# Shaping a minibinder for Odorant binding protein 27a

A helical surface that mixes small residues, aliphatic side chains and scattered charges poses a problem of fit: a partner must cover the nonpolar area without crowding it or burying a charge unpaired. Such a site on Odorant binding protein 27a, from *Heliconius charithonia*, was the target of a 77-residue helical minibinder.

Target sequence: MNTLWFFLFLSIALVNGRAISKVPPEYAGLILKAAAECIESTGVGADAIQKVVSATLEDSEPFKTFLYCFSSKSGYVDSNGHFIVDQMTKLIGNHKDKAKFIDTLNLCNKSEGGNTLDTMFQATVCFKENSPIHLTI

Starting binder: SLSLIEIILIIPDLIAIFKDKKIKKKILDILEKGFSGGDEDFLEEVKEILKEPNLSKNEKEALNEIIELYKEYKSQQ

In silico complex, binder last:
Amino acid sequence: MNTLWFFLFLSIALVNGRAISKVPPEYAGLILKAAAECIESTGVGADAIQKVVSATLEDSEPFKTFLYCFSSKSGYVDSNGHFIVDQMTKLIGNHKDKAKFIDTLNLCNKSEGGNTLDTMFQATVCFKENSPIHLTI
Amino acid sequence: SLSLIEIILIIPDLIAIFKDKKIKKKILDILEKGFSGGDEDFLEEVKEILKEPNLSKNEKEALNEIIELYKEYKSQQ
Repeated sequence: MNTLWFFLFLSIALVNGRAISKVPPEYAGLILKAAAECIESTGVGADAIQKVVSATLEDSEPFKTFLYCFSSKSGYVDSNGHFIVDQMTKLIGNHKDKAKFIDTLNLCNKSEGGNTLDTMFQATVCFKENSPIHLTI
Repeated sequence: SLSLIEIILIIPDLIAIFKDKKIKKKILDILEKGFSGGDEDFLEEVKEILKEPNLSKNEKEALNEIIELYKEYKSQQ
């Protein structure tokens, strides 16, 4: 287990008691391409991925623009800034907390900000605070 | 060991070395396919890019680094 995964797992499991689920390896290519394209197009530094993985949700236009680009290109957020529940659900397979995971996504999709970026940010903060499962790469 | 996160932190800097948008796009498409499962397709496709007549020394070195990252990642799968 590499050092980054160890620290992410340790901090989440000790503080929140949430399960951690690794994104299946067949999605690695899509995630890599989406991240690389969005870092280049938004001009943020490569550390934006570190913030996504650590759930360090920065309330700034550059980070929110990156997060929207990345989530959209990865196929997990729609053009309204809401989670695509069926696509998110594929990431956890047949996990024992799947029903609560889906309920959390549906709850967080009630978020409505003043624009798409703020809607997505609110939905993502809601997911971070309420999900029984934290996704990691 | 080399994680996908570490690769994602390195790859954008390597892509930024390239001047030609068509070559950047081709590299990104090759990366998507290779990291999703196509070992022989990846190495063959990158080697074809190495044949481009106007690649600088730095661009060739960046491609070689991308190849080494791919090999290291796949050896751990």

All structures were modelled, and every effect on binding was predicted from them rather than measured. Each round mutated the best design so far.

## Round 1: Y73K and Q77W

Near the binder's C-terminus, Y73 grazed target A28 and Q77 grazed target P25. Introduced together, Y73K and Q77W were a large setback for predicted binding. Neither new residue kept a steady contact, although losing such light contacts hardly explains the size of the effect.

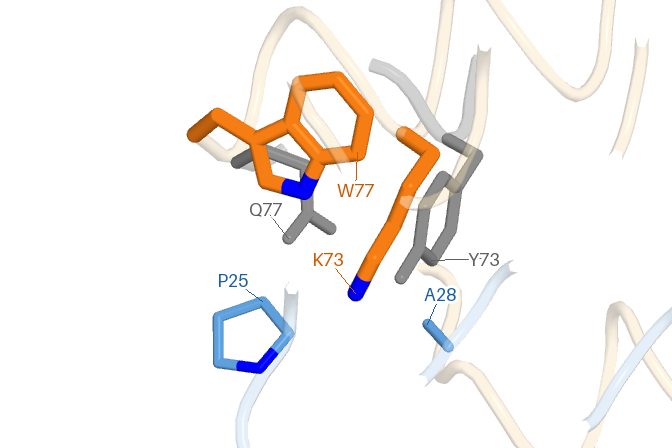
Y73K and Q77W near target P25 and A28, with old side chains gray, new ones orange and target residues blue. In every panel, a dashed line is a polar contact in that particular model; the discussion ignores those that don't recur across predictions.

## Round 2: K24S and E32D

On binder helix 2, K24 formed a salt bridge with target E40, while E32 paired with target K33 and lay against G29 and L30. Following K24S and E32D, the binder was predicted to bind more weakly. Both bridges disappeared, as did the hydrogen bond from binder S36. The shorter side chains probably could not span the gap.

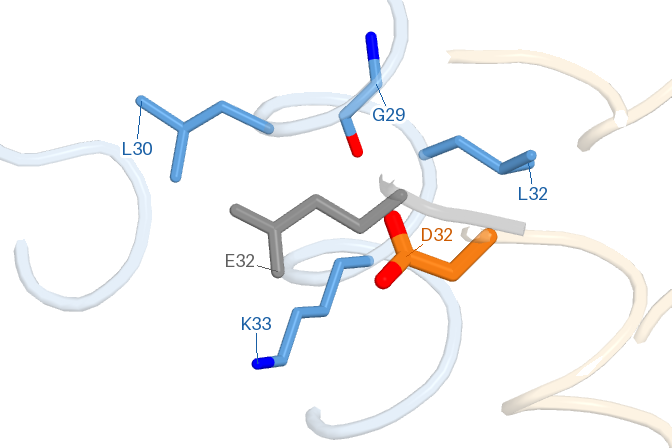
E32D beside target G29, L30, L32 and K33.

## Round 3: I5Q and S36L

Binder I5, on helix 1, touched target I137, and S36, on helix 2, hydrogen-bonded to the backbone of target G29. The binder with I5Q and S36L was expected to bind less avidly than the starting design. Q5 met target V53 and I137, and L36 met E26. Losing the serine hydroxyl may have mattered, but its effect was not isolated.

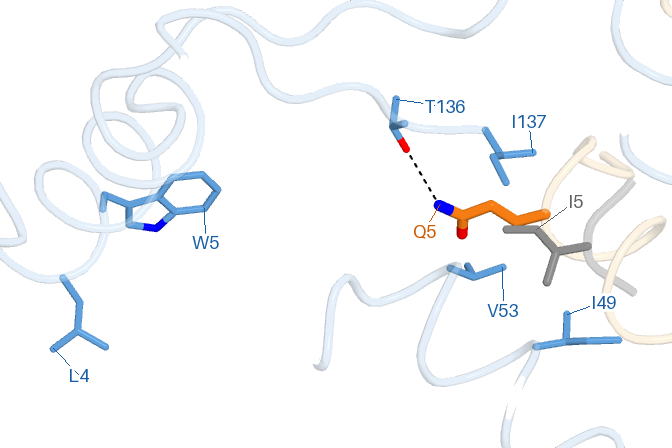
I5Q among target residues including I49, V53 and I137.

## Round 4: P12I and E68A

Binder P12, within helix 1, rested on target A36 and I39; E68, on helix 4, had no lasting contact. P12I with E68A was a predicted improvement, and both were carried forward. I12 additionally reached target A35, while A68 stayed off the interface. Isoleucine plausibly offered more nonpolar surface and a more regular helix, though A68 may also have contributed.

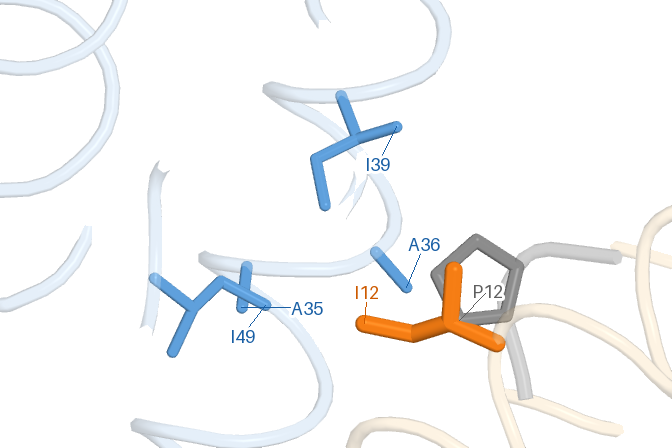
P12I with target A35, A36, I39 and I49.

## Round 5: L31A and E32Q

On helix 2, binder L31 leaned on target L32, and binder E32 paired with target K33. After L31A and E32Q, computed binding was far weaker. A31 only brushed the target leucine, Q32 kept its packing without the salt bridge, and binder F35 lost its hold on target L32. Reduced burial and the missing charge were both likely costs.

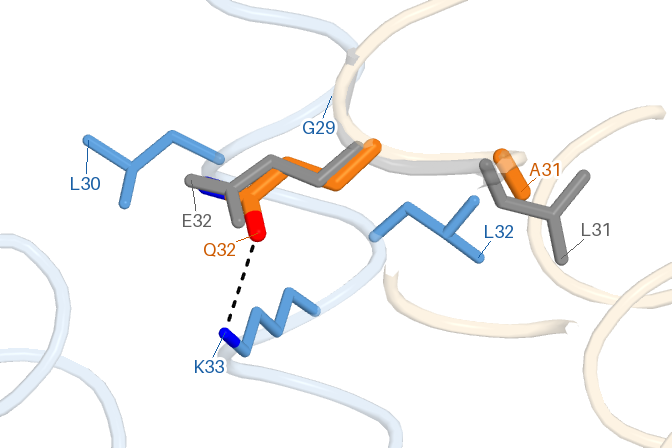
L31A and E32Q facing target G29, L30, L32 and K33.

## Round 6: L28D and F35W

On the same helix, binder L28 covered target A36, and F35 covered target A28 and L32. With L28D and F35W, the binder was expected to bind far less avidly than the best design so far. It could not be placed reliably on the target. A carboxylate on a nonpolar patch and a bulkier ring were both plausible causes.

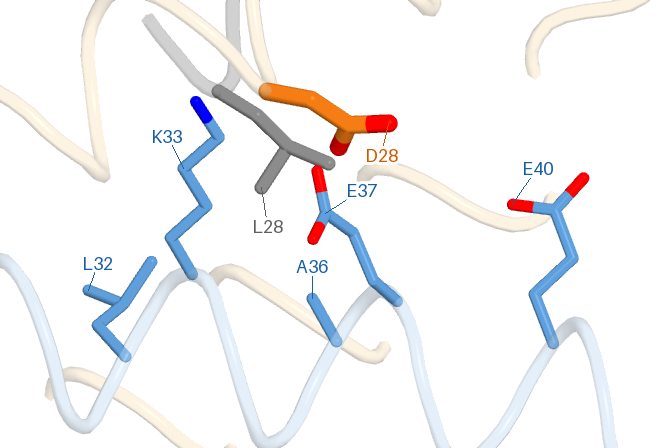
L28D, laid onto the earlier design's pose, near target L32, K33, A36, E37 and E40.

## Round 7: A16K

Binder A16, on helix 1, had no steady partner on the target. Introduced alone, A16K improved predicted binding and was retained. The lysine merely skimmed target I39, so direct contacts explain little. Its charge may have suited a region containing target E40 and D47, but no salt bridge appeared.

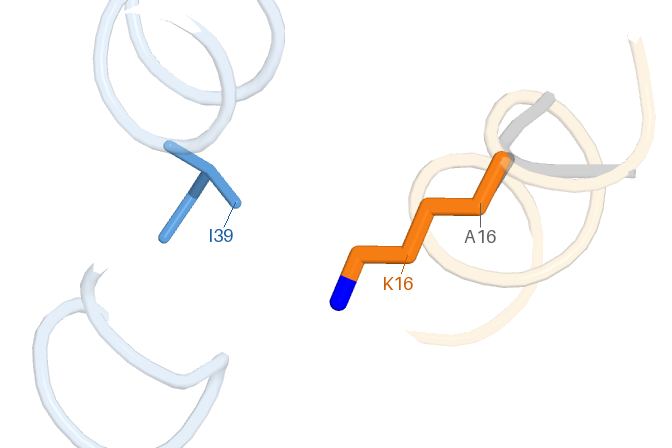
A16K beside target I39.

## Round 8: S36W

Binder S36 now hydrogen-bonded to the backbone of target E26 and G29. Following S36W, the binder was predicted to bind much more weakly. Tryptophan lay across target A28, G29 and L32, but the hydrogen bonds were gone and binder F35 lost its packing. The indole seemingly competed for the phenylalanine's site.

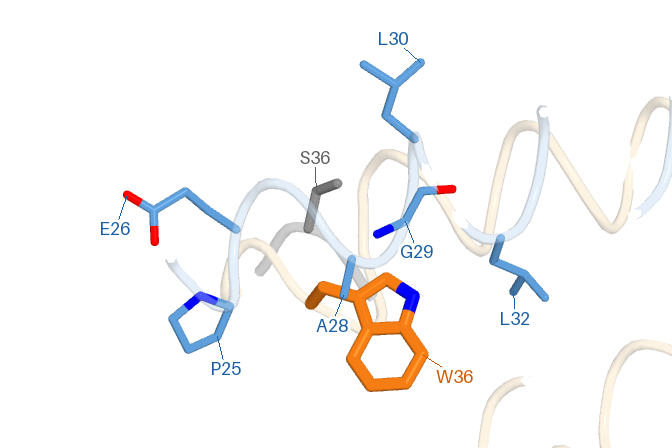
S36W with target residues including E26, A28, G29 and L32.

## Round 9: K16Y

Binder K16 lay at the edge of target I39. The K16Y variant was expected to bind far less avidly than the best design so far. No dependable bound arrangement emerged, leaving the cause uncertain; a rigid, neutral ring may have been a poor substitute for a flexible cation.

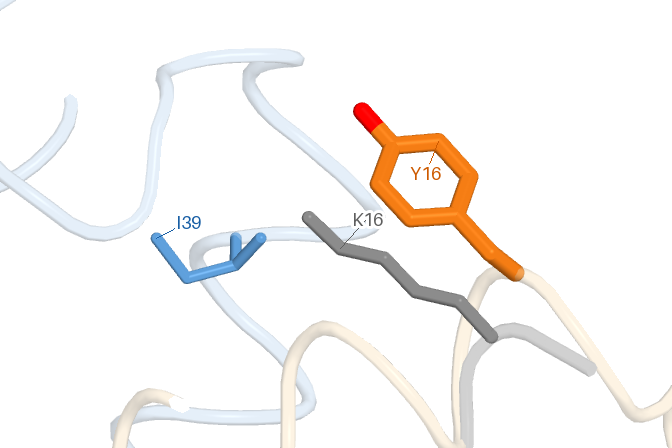
K16Y, superposed on the earlier design's pose, beside target I39.

## Round 10: L31I and S36L

Binder L31 contacted target L32, and S36 bonded to the target backbone. Together, L31I and S36L were a major setback for modelled binding. The binder's placement became uncertain. Leucine cannot replace a hydroxyl, and branching nearer the backbone at position 31 may have spoiled the fit.

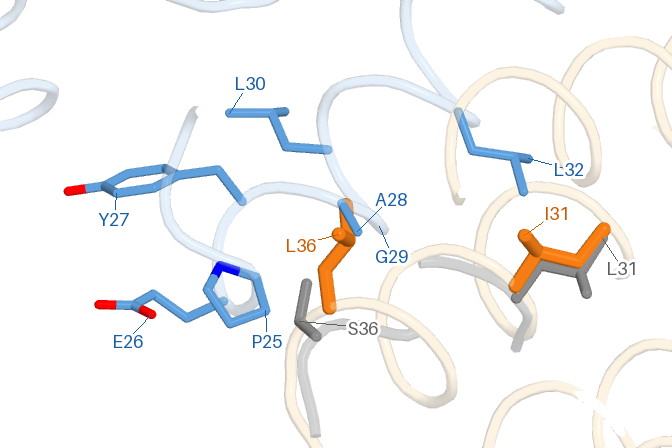
L31I and S36L, laid onto the earlier design's pose, near target E26, G29 and L32.

## Round 11: I11G and L28N

Binder I11, on helix 1, sat against target L32, and L28 against target A36. Following I11G and L28N, predicted binding was far weaker. The complex was too uncertain to assign contacts. Both mutations removed hydrophobic surface, and glycine may also have loosened the helix.

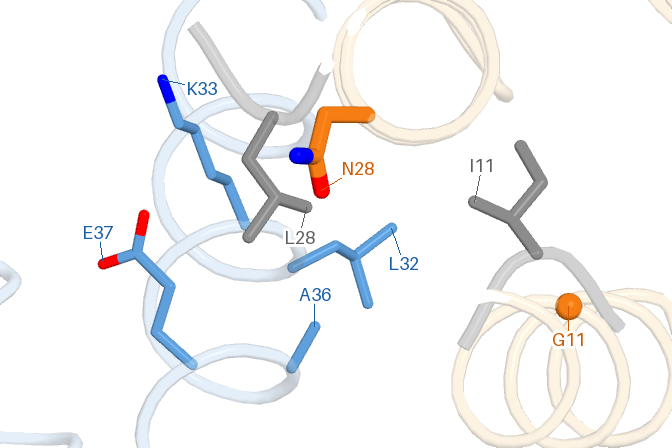
I11G and L28N with target L32, K33, A36 and E37.

## Round 12: I8V and F35Q

Binder I8, on helix 1, shared target L32 with F35, which also touched target A28. The binder carrying I8V and F35Q was expected to bind much less avidly than the best design so far. Its position could not be established. A shorter aliphatic chain and a polar amide presumably covered this patch poorly.

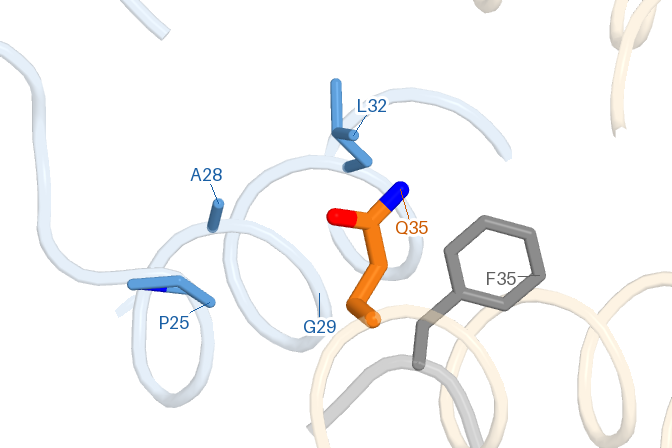
F35Q near target P25, A28, G29 and L32.

## Round 13: L31F and Q77E

Binder L31 adjoined target L32, and the terminal Q77 lightly touched target P25. Introducing L31F and Q77E was a large setback for computed binding. Both new residues kept the same partners, so the contacts do not explain it. An ill-fitting ring or the added negative charge could have been responsible.

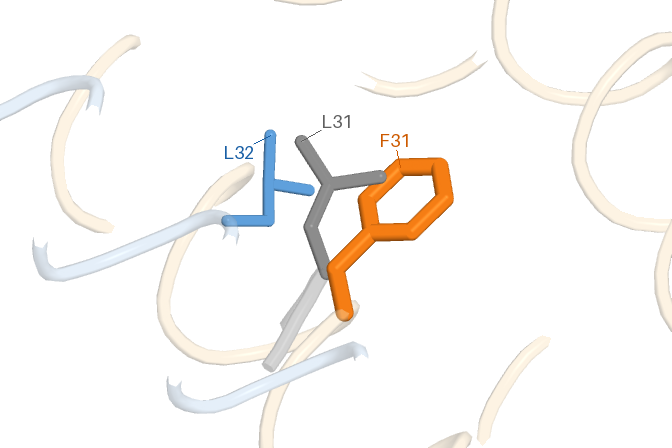
L31F beside target L32.

## Round 14: F35W

Binder F35 rested on target A28 and L32. After F35W alone, the binder was predicted to bind far more weakly. Tryptophan kept those partners and added target G29, so wider contact was no guarantee of benefit. The indole was perhaps too bulky to sit comfortably so near the target backbone.

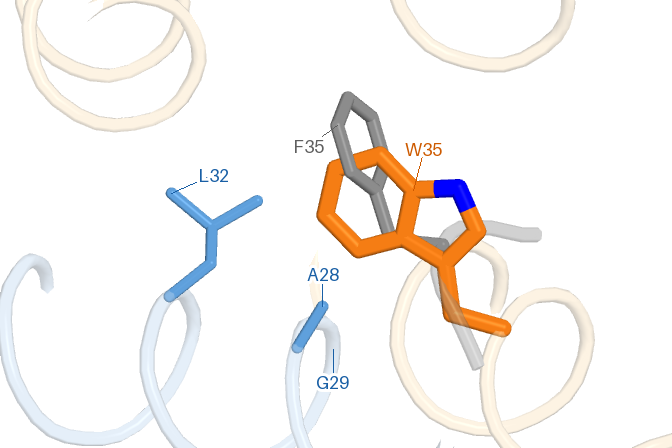
F35W against target A28, G29 and L32.

## Round 15: I12S and K16R

Binder I12 covered target A35, A36 and I39, the last also grazed by K16. With I12S and K16R, the binder was expected to bind far less avidly than the best design so far. Its pose shifted: S12 lost target I39, while R16 packed there and hydrogen-bonded to the backbone of target V44. Binder L9 also left target I49 and Q50. The lost nonpolar packing probably outweighed the new bond.

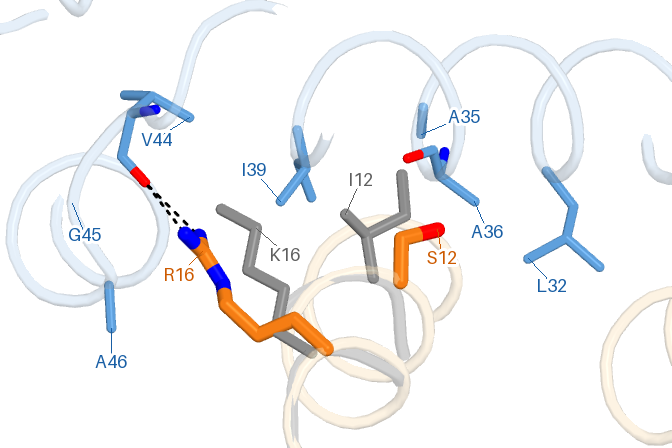
I12S and K16R, with the old binder laid onto the new pose, near target A35, A36, I39 and V44.

## Round 16: I8M and L9M

On helix 1, binder I8 touched target L32, and L9 touched target I49 and Q50. I8M with L9M was an improvement for predicted binding, and both were kept. M8 spread across target A28, I31, L32 and I137, M9 moved to A46 and D47, and binder I12 gained target L32 and A46. Flexible, unbranched chains may have followed the surface better, though neither mutation was tested alone.

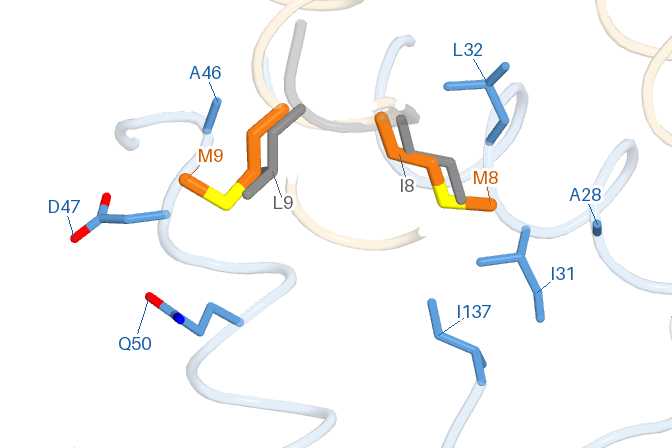
I8M and L9M among target A28, I31, L32, A46, D47, Q50 and I137.

## Round 17: E32Q and F35W

Binder E32 still paired with target K33, and F35 lay on target A28 and L32. Following E32Q and F35W, modelled binding was much weaker. Q32 touched target G29 and L30 but lost K33, while W35 again added G29. Tryptophan's earlier penalty could account for much of this, and the broken bridge may have compounded it.

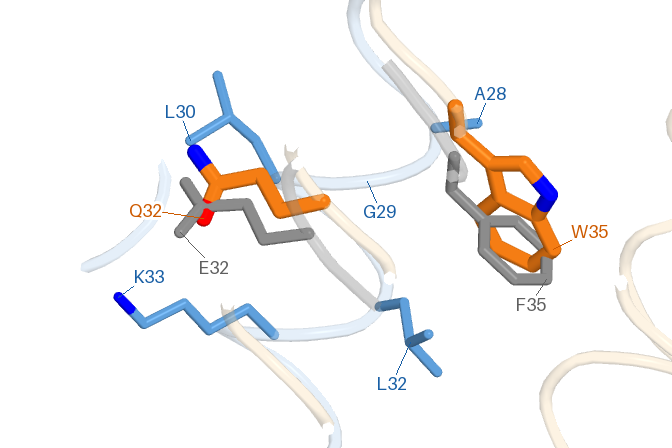
E32Q and F35W facing target A28, G29, L30, L32 and K33.

## Round 18: L31I and F35T

Binder L31 and F35 both pressed on target L32. The binder with L31I and F35T was expected to bind far less avidly than the best design so far. I31 made no lasting contact, T35 only skimmed the surface, and binder M8 lost target A28 and I31. These β-branched residues probably lacked the reach to enclose the target leucine.

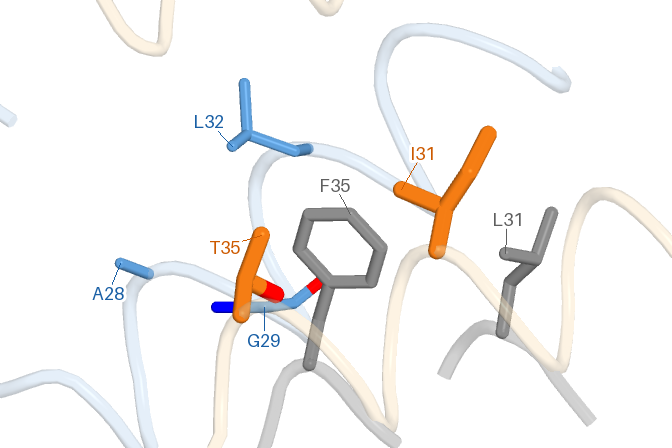
L31I and F35T near target A28, G29 and L32.

## The final design

The best design overall came from round 16 and carried I8M, L9M, P12I, A16K and E68A. It was predicted to bind far better than the starting design, with a confidently modelled interface.

Final sequence: SLSLIEIMMIIIDLIKIFKDKKIKKKILDILEKGFSGGDEDFLEEVKEILKEPNLSKNEKEALNEIIALYKEYKSQQ

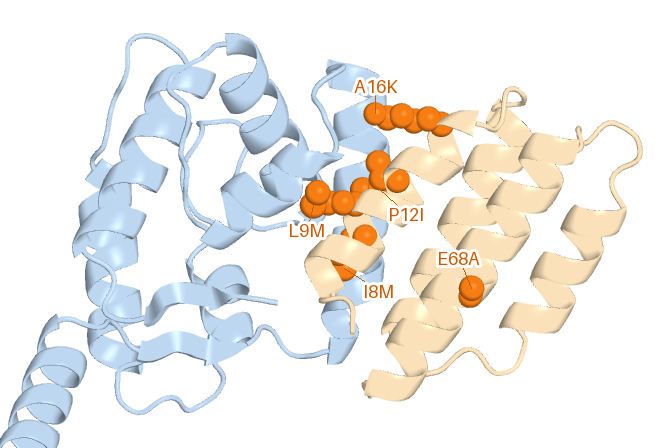
The final complex, with the target pale blue, the binder pale orange and side chains that differ from the start as orange spheres.

## What this target wants from a binder

The predictions favored a fitted hydrophobic cover around target L32, supplied by binder M8, I12, L31 and F35. Helix 1 did best with flexible methionines at 8 and 9 and isoleucine at 12, facing target A35, A36 and I39, while binder L4 and I5 reached target I137. Lysine was preferred to alanine or tyrosine at 16. Helix 2 did best with leucines at 28 and 31 and phenylalanine at 35.

Around this core, the favored designs paired binder K24 with target E40 and binder D29 and E32 with target K33, and kept a small hydrogen-bond donor at 36 for the target backbone.

The predictions argued most directly against tryptophan at 35 or 36 and tyrosine at 16. Paired mutations also suggested avoiding small or polar residues in the hydrophobic core, reshaping leucine 31, or breaking the salt bridges.